Target, LpdD-like chaperone-like domain-containing protein from Lactobacillus equicursoris: MGREIVKQFKVSMAGYTITAVVHRLNRDLVVLLYGGDLPHVGSVLCYDKASEEKTEVNYYSHDGRYHKDIIIARVFFEKIKHTLPGNLNLTAGVHIDGISQEQIKAAPVMTEKLAEQVTDWLKKEAGNFKDPQYTSHFK
Starting nanobody, each chain being numbered sequentially from its first residue: EVQLVESGGGVVQPGGSLRLSCVASRIPWGLMMVAWYRQTPGNQRDWLATIGLLGSTNYADSVKGRFTVSRDNAKNTVYLQMNSLRPEDTALYYCRDKILEYWGQGTLVTVSS

Computed backbone of the complex, before any changes:
Amino acid sequence: MGREIVKQFKVSMAGYTITAVVHRLNRDLVVLLYGGDLPHVGSVLCYDKASEEKTEVNYYSHDGRYHKDIIIARVFFEKIKHTLPGNLNLTAGVHIDGISQEQIKAAPVMTEKLAEQVTDWLKKEAGNFKDPQYTSHFK
Amino acid sequence: EVQLVESGGGVVQPGGSLRLSCVASRIPWGLMMVAWYRQTPGNQRDWLATIGLLGSTNYADSVKGRFTVSRDNAKNTVYLQMNSLRPEDTALYYCRDKILEYWGQGTLVTVSS
Repeated sequence: MGREIVKQFKVSMAGYTITAVVHRLNRDLVVLLYGGDLPHVGSVLCYDKASEEKTEVNYYSHDGRYHKDIIIARVFFEKIKHTLPGNLNLTAGVHIDGISQEQIKAAPVMTEKLAEQVTDWLKKEAGNFKDPQYTSHFK
Repeated sequence: EVQLVESGGGVVQPGGSLRLSCVASRIPWGLMMVAWYRQTPGNQRDWLATIGLLGSTNYADSVKGRFTVSRDNAKNTVYLQMNSLRPEDTALYYCRDKILEYWGQGTLVTVSS
């Protein structure tokens, strides 16, 4: 029996916060990246570990911001890719009304910092618990 | 428009060193997360190394300890320093912007006597 593990990571810069909520389903990760005033579902990035294939979906935005969410998703993915124990489903949605250029430039940087924290967590968990979760829990 | 141009390829003897450059023009937001790949005829492009937005690096096992990726932000340039070159390092070398997903055109490295 596998065990779900959920952990949050936050980074603040330029007056706002981006949050990563990470669900571990055995070897697989489901990640939600969100932040700002109106978190949403802007882009989805899926990665198949076995085939090494990436699929991206962008949702329409009336103000054209879906390009920024896929950039955030790509930054996160590229940073954690080589540490991933399994498949990834990643959703990104960051929105700030009247966003400044400083805030726009901060989003990729905050995202890379979040990805570094997730990477560190994944490495520590592998050293603290046995993988894969299917085989059982050991105390 | 965004362009990536590799340079610095050439012919070098085994055990030698070579530094490749990847110059990026007109990258929006200054987003330079760049990876190096190489390709031999008839094969897929192999990932070698990546340098992130904050300067962190990651390497394929096949080149770890011999290759170093670095960046000069003032010049919008990423470098691949290749040391202790071997004949199997002979390939066409590409840089790629991982965020905007642009490829360079490649630079040829030949390691032979």
Every structure and every ranking here comes from computation; nothing was tested at the bench, so whether any of these designs really binds is unknown.

## Trial 1: position 54

Problem: The first parent is the starting nanobody. Its Leu54, in the second binding loop (CDR2), packs against the target's Glu112 and Lys113, and its backbone hydrogen-bonds to Glu112. The mutation is tyrosine in place of Leu54. Does a larger, aromatic side chain help here?

Solution: The variant is expected to be a weaker binder, and the parent stays. Tyr54 reaches more of the target, touching Val109, Glu112, Lys113 and Glu116, but the backbone hydrogen bond is gone. Perhaps the added contact does not repay that loss.

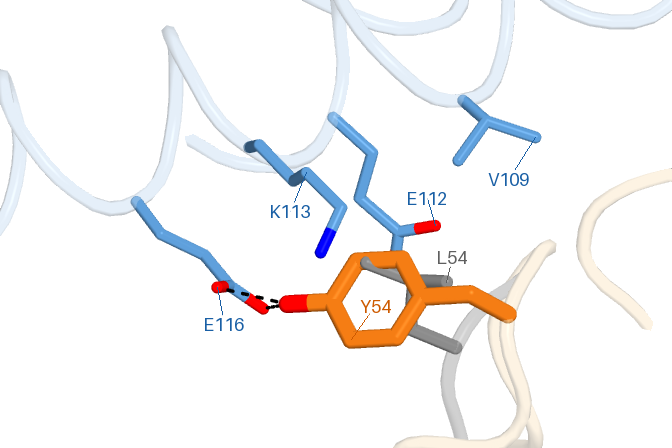
Tyrosine (orange) in place of Leu54 (gray), with the target's Val109, Glu112, Lys113 and Glu116 in blue. The close-ups each come from a single predicted structure, whose polar contacts are dashed; a bond that most other predictions lack is treated as absent in the text.

## Trial 2: positions 100 and 101

Problem: In the third loop (CDR3), the binder's Leu100 only grazes the target's Arg74. Its neighbor Glu101 forms salt bridges with the target's Lys54 and Arg74, though it also sits near the like-charged Glu56. The variant puts isoleucine in place of Leu100 and phenylalanine in place of Glu101. Can an aromatic ring stand in for the acid?

Solution: The pair is expected to hurt, so neither mutation is kept. Phe101 still lies against Arg74, but an uncharged ring cannot form either salt bridge, which is a likely part of the cost. Ile100 makes only slight contact with Ile71, and the two changes cannot be separated.

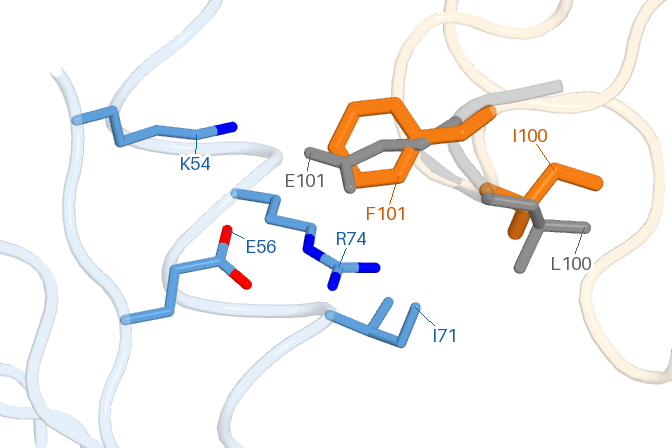
Phenylalanine in place of Glu101 and isoleucine in place of Leu100, near the target's Lys54, Glu56, Ile71 and Arg74.

## Trial 3: position 53

Problem: The parent's Leu53, in CDR2, nestles against the target's Val75, Pro108 and Glu112, and its backbone hydrogen-bonds to Glu112. The mutation is phenylalanine in place of Leu53. Is there room for more bulk?

Solution: Predicted affinity is lower, and Leu53 remains. Phe53 keeps company only with Val109, and the backbone hydrogen bond disappears. The larger side chain may simply fit less well than leucine.

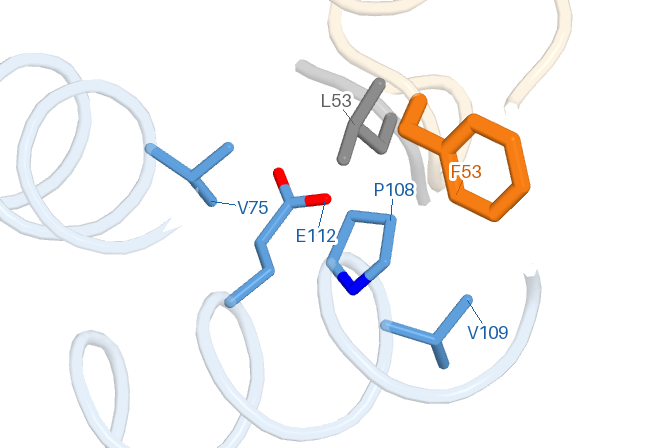
Phenylalanine in place of Leu53, beside the target's Val75, Pro108, Val109 and Glu112.

## Trial 4: positions 53 and 58

Problem: Now phenylalanine in place of Leu53 comes with a second mutation, arginine in place of Asn58. In the parent, Asn58 in CDR2 packs against the target's His82, while Leu53 has the contacts just described. Does a long, charged partner change the picture?

Solution: By the score, this variant too is inferior to the parent. Arg58 adds a hydrogen bond to His82, and Phe53 touches Pro108 and Glu112, yet the backbone bond at position 53 is again missing. The new hydrogen bond does not appear to make up for what is lost.

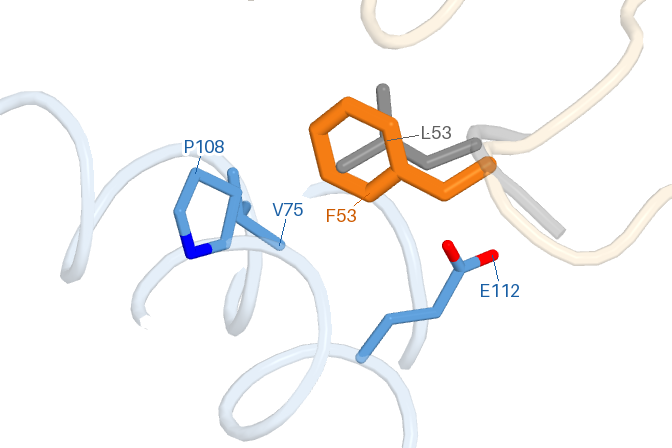
Phenylalanine in place of Leu53 in the double variant, with the target's Val75, Pro108 and Glu112.

## Trial 5: positions 28 and 32

Problem: In the first loop (CDR1), the parent's Pro28 and Met32 have no steady contact with the target. The variant has isoleucine in place of Pro28 and leucine in place of Met32. Can two idle positions be put to work?

Solution: The modelled interface improves, and both mutations carry forward into a new parent. Ile28 now packs against the target's Ile104, and Leu32 against Pro108. Greasy side chains meeting greasy neighbors is a plausible reason, though the trial does not say which mutation matters more.

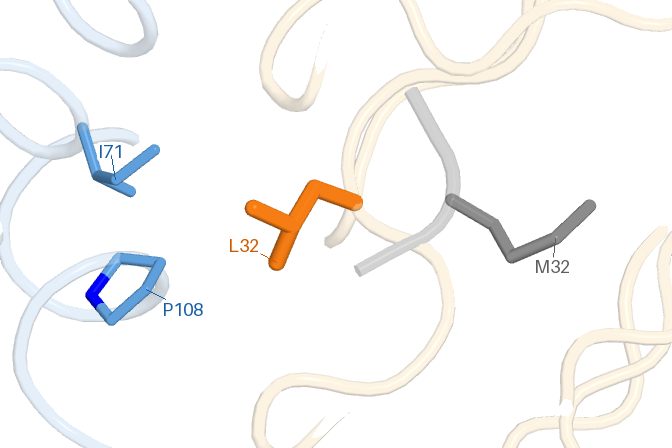
Leucine in place of Met32, near the target's Ile71 and Pro108.

## Trial 6: position 56

Problem: The parent's Ser56, in CDR2, hydrogen-bonds to the target's Lys79. The mutation is tryptophan in place of Ser56. What does a very large aromatic side chain do where a small polar one sits?

Solution: Very little: the variant ranks about level with the parent, which stays as it was. Trp56 packs against Lys79 and hydrogen-bonds to Glu112 instead. One set of contacts seems to be traded for another of similar worth.

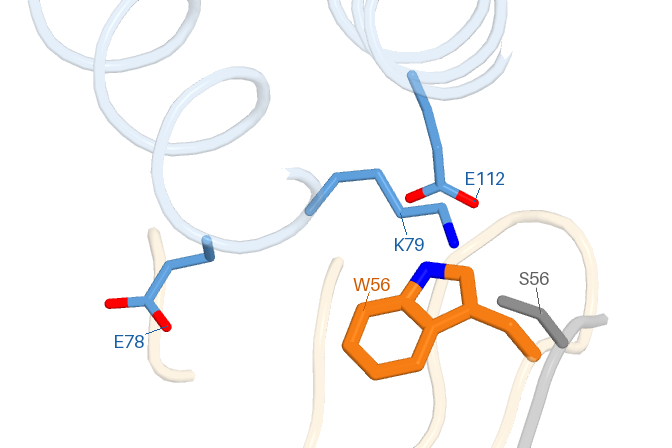
Tryptophan in place of Ser56, with the target's Glu78, Lys79 and Glu112.

## Trial 7: position 53

Problem: In the current parent, Leu53 packs against the target's Pro108 and Glu112 and keeps its backbone hydrogen bond to Glu112. The mutation is asparagine in place of Leu53. Is the backbone bond enough, whatever the side chain?

Solution: Apparently not, since the variant is expected to be a weaker binder and is set aside. Asn53 retains the backbone bond but loses the packing. A polar side chain is probably a poor match for the greasy surface of Pro108.

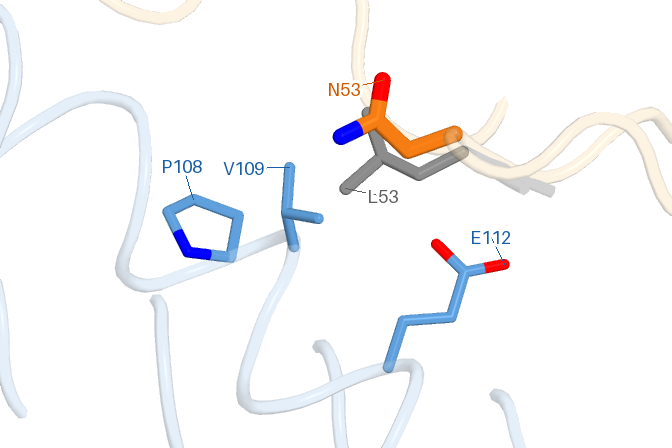
Asparagine in place of Leu53, facing the target's Pro108, Val109 and Glu112.

## Trial 8: position 54

Problem: Leu54 still packs against the target's Glu112 and Lys113, with its backbone bonded to Glu112. This mutation is phenylalanine in place of Leu54, an aromatic ring without tyrosine's hydroxyl. How does it compare with the parent?

Solution: It is inferior by a wide margin, and Leu54 is retained. Phe54 gains Val109 alongside Glu112 and Lys113, but as with tyrosine, the backbone hydrogen bond is absent. That loss may contribute, although the contacts do not explain why the drop is so large.

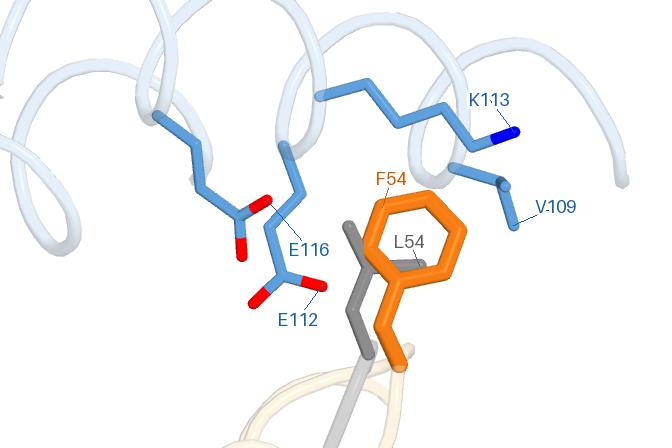
Phenylalanine in place of Leu54, with the target's Val109, Glu112, Lys113 and Glu116.

## Trial 9: positions 32 and 100

Problem: The parent's Leu32 in CDR1 packs against the target's Pro108, and Leu100 in CDR3 lightly brushes Ile71. The variant has phenylalanine in place of Leu32 and alanine in place of Leu100. Can one loop gain bulk while another sheds it?

Solution: Predicted affinity is much lower, and neither mutation is adopted. Phe32 still meets Pro108, Ala100 just reaches Arg74, and the binder's Met33 even gains contact with Val75 and Lys79. The listed contacts therefore do not account for the fall, nor do they show which mutation is to blame.

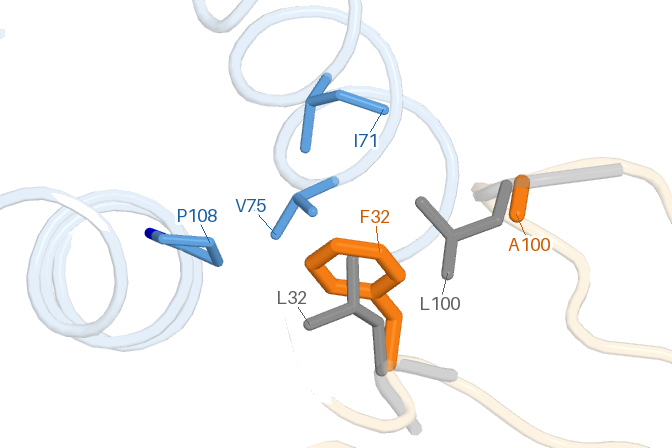
Phenylalanine in place of Leu32 and alanine in place of Leu100, near the target's Ile71, Val75 and Pro108.

## Trial 10: positions 52 and 56

Problem: Tryptophan in place of Ser56 returns, now with leucine in place of Gly52. In the parent, Gly52 in CDR2 hardly meets the target's Glu112, while Ser56 hydrogen-bonds to Lys79. Do two larger side chains cooperate?

Solution: The pair is expected to hurt, and the parent is unchanged. Leu52 packs against Lys79 and Glu112, but Trp56 now has only faint contact with those same residues and no hydrogen bond. The two bulky side chains may be competing for one patch.

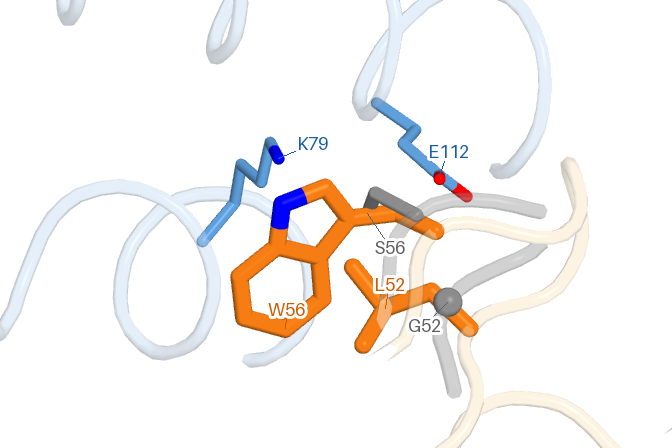
Tryptophan in place of Ser56 and leucine in place of Gly52, with the target's Lys79 and Glu112.

## Trial 11: position 52

Problem: Gly52 has no side chain to offer the nearby Glu112 of the target. The mutation is serine in place of Gly52. Is a small polar group useful here?

Solution: Yes, by prediction: the variant is superior by the score and becomes the parent, with Ser52 carried forward. Ser52 hydrogen-bonds to Glu112. A small polar side chain beside a charged residue is a sensible match, and as the only mutation it can take the credit.

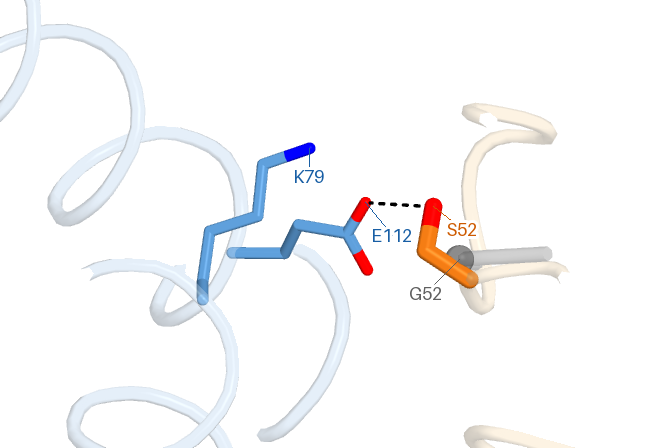
Serine in place of Gly52, beside the target's Lys79 and Glu112.

## Trial 12: positions 52 and 99

Problem: The new Ser52 holds its hydrogen bond to Glu112. In CDR3, Ile99 packs against the target's Ile71, Arg74, Val75 and Glu78, and its backbone bonds to Arg74. The variant has isoleucine in place of Ser52 and valine in place of Ile99. What follows?

Solution: The modelled interface deteriorates, so both parent residues stay. Ile52 packs on Lys79 and Glu112 but cannot hydrogen-bond through its side chain. Val99 keeps its backbone bond and most of its packing, losing Glu78. Either change could contribute.

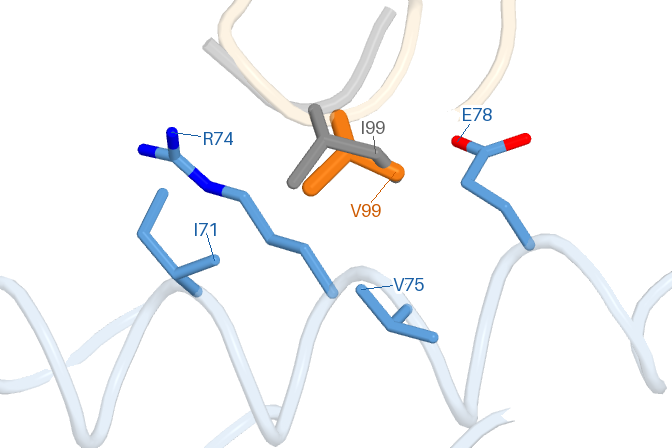
Valine in place of Ile99, with the target's Ile71, Arg74, Val75 and Glu78.

## Trial 13: positions 29 and 54

Problem: The parent's Trp29, in CDR1, covers the target's Lys68, Ile71, Ile104 and Pro108. Leu54 has its usual packing on Glu112 and Lys113 and its backbone bond to Glu112. The variant has valine in place of Trp29 and aspartate in place of Leu54. Can the interface bear both?

Solution: It is expected to be a far weaker binder, and the parent holds. The predicted arrangement is too uncertain for contacts to be read at either position. Valine is much smaller than tryptophan, and aspartate brings negative charge near Glu112; either might matter, but the pair hides their shares.

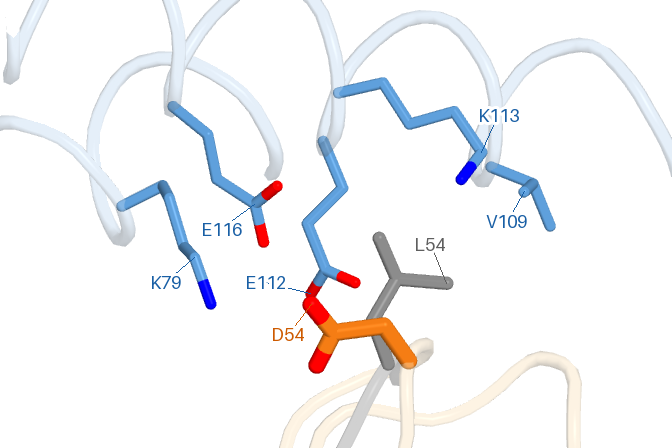
Aspartate in place of Leu54, near the target's Lys79, Val109, Glu112, Lys113 and Glu116.

## Trial 14: positions 28 and 99

Problem: The parent's Ile28 now packs against the target's Gln101, and Ile99 has the broad contacts seen earlier. The variant puts leucine in place of both. Does it matter where the side chain branches?

Solution: Predicted affinity falls sharply, and both isoleucines are kept. Leu28 packs on Ile104 and gains a backbone bond to Gln101, while Leu99 loses Ile71. Elsewhere, the binder's Lys98 loses its salt bridge with Glu78, and Glu101 loses the one with Lys54. Those lost charge pairs may explain part of the drop.

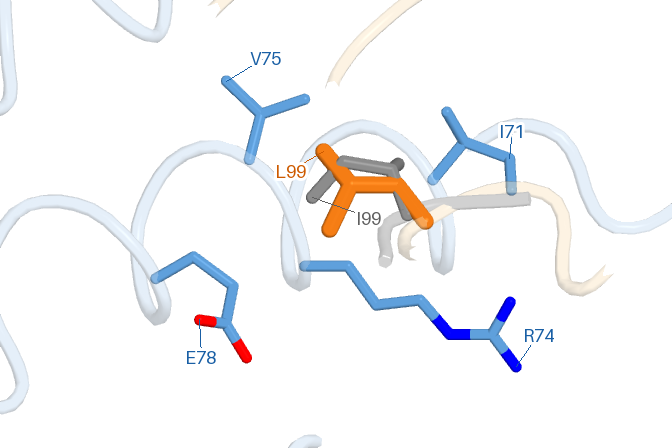
Leucine in place of Ile99, beside the target's Ile71, Arg74, Val75 and Glu78.

## Trial 15: positions 54 and 99

Problem: Two aromatic mutations come together: tyrosine in place of Leu54 and tyrosine in place of Ile99. The parent's Leu54 serves Glu112 and Lys113, and Ile99 sits among Ile71, Arg74, Val75 and Glu78, each with its backbone bond. Is the site tolerant?

Solution: The variant is greatly inferior to the parent and is not kept. No dependable placement emerges for either tyrosine, so there are no contacts to interpret. Tyrosine's size may be a problem at position 99, but the pairing leaves that open.

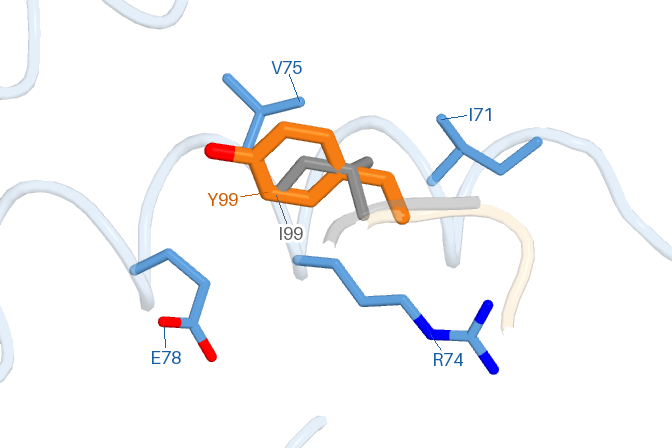
Tyrosine in place of Ile99, with the target's Ile71, Arg74, Val75 and Glu78.

## Trial 16: position 98

Problem: The parent's Lys98, in CDR3, forms a salt bridge with the target's Glu78. The mutation is glutamate in place of Lys98. What happens when the charge is reversed?

Solution: The mutation is expected to hurt, and Lys98 remains. Glu98 makes no lasting contact with the target. Two negative charges repel, which probably explains both the lost salt bridge and the weaker prediction.

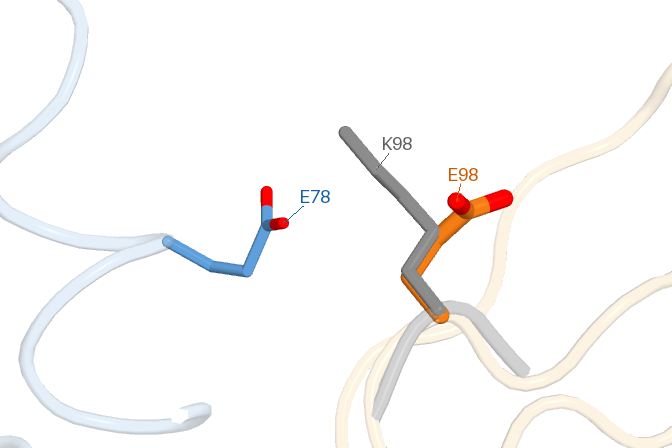
Glutamate in place of Lys98, facing the target's Glu78.

## Trial 17: positions 52 and 101

Problem: The parent's Ser52 hydrogen-bonds to the target's Glu112, and Glu101 bridges to Lys54 and Arg74 despite the nearby Glu56. The variant has lysine in place of Ser52 and threonine in place of Glu101. Does moving charge from one loop to another pay?

Solution: Predicted affinity is lower, and the parent is untouched. Lys52 lies against Lys79, a residue of the same charge, and Thr101 only skims Arg74. Lys98 also loses its salt bridge with Glu78. Lost charge pairing is the likely theme, with the shares unresolved.

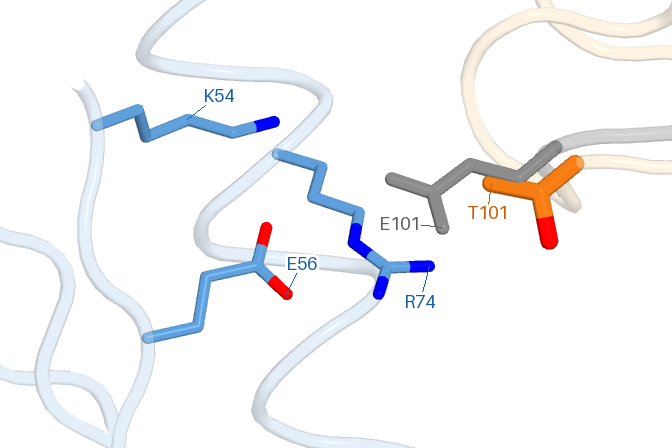
Threonine in place of Glu101, near the target's Lys54, Glu56 and Arg74.

## Trial 18: positions 33 and 53

Problem: The parent's Met33, in CDR1, packs against the target's Glu78. Leu53 packs against Pro108 and Val109, with its backbone bonded to Glu112. The variant has phenylalanine in place of Met33 and isoleucine in place of Leu53. Can both be reshaped at once?

Solution: The variant is expected to be a stronger binder, and both mutations are carried forward. Phe33 touches Glu78, Lys79 and Glu112; Ile53 adds Val75 while keeping its earlier packing and backbone bond. Broader contact is a reasonable explanation, but the credit belongs to the pair.

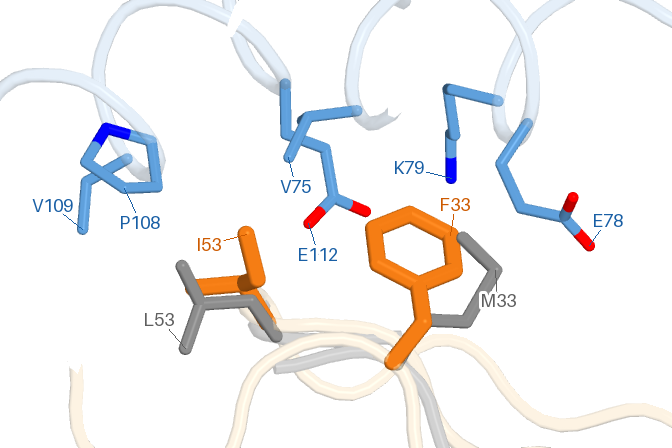
Isoleucine in place of Leu53 and phenylalanine in place of Met33, with the target's Val75, Glu78, Lys79, Pro108, Val109 and Glu112.

## The best design and its lessons

This last variant is the best overall, and by prediction far better than the start. It carries Ile28, Leu32, Phe33, Ser52 and Ile53: EVQLVESGGGVVQPGGSLRLSCVASRIIWGLLFVAWYRQTPGNQRDWLATISILGSTNYADSVKGRFTVSRDNAKNTVYLQMNSLRPEDTALYYCRDKILEYWGQGTLVTVSS

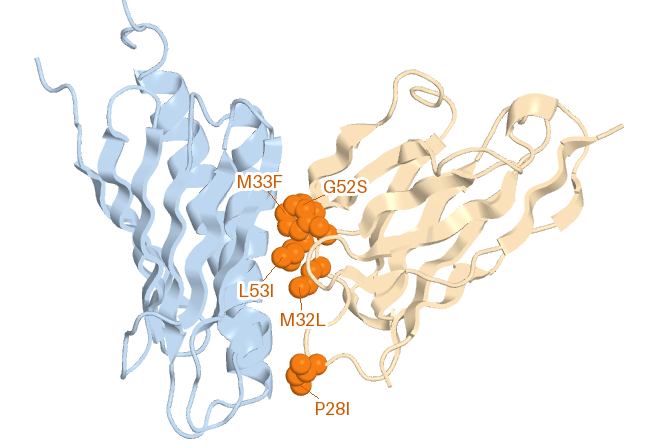
The whole final complex, with the target in pale blue, the binder in pale orange, and the side chains that differ from the start as orange spheres.

What does this target want from a binder? In CDR1, the predictions favor greasy side chains at 28 and 32, near Ile104 and Pro108, and a broad aromatic at 33. Trp29 covers much of the same greasy surface and looks worth keeping, though it was changed only alongside Leu54.

In CDR2, a small hydrogen-bonding residue suits position 52, where serine alone brings a gain. Position 53 favors a compact greasy side chain with its backbone bonded to Glu112: phenylalanine and asparagine both fare worse, and isoleucine succeeds in company with Phe33. Leucine is favored at 54, where either aromatic tried alone does worse. Position 56 is more forgiving, since tryptophan alone changes little.

In CDR3, a positive charge at 98 suits Glu78, and a negative charge at 101 suits Lys54 and Arg74, though Glu101 was only ever replaced as part of a pair. Isoleucine is the best residue tried at 99, with the same caution.

The predictions advise against placing like charges together, adding bulk in CDR2 at the expense of backbone hydrogen bonds, and assuming that more contacts mean a stronger binder.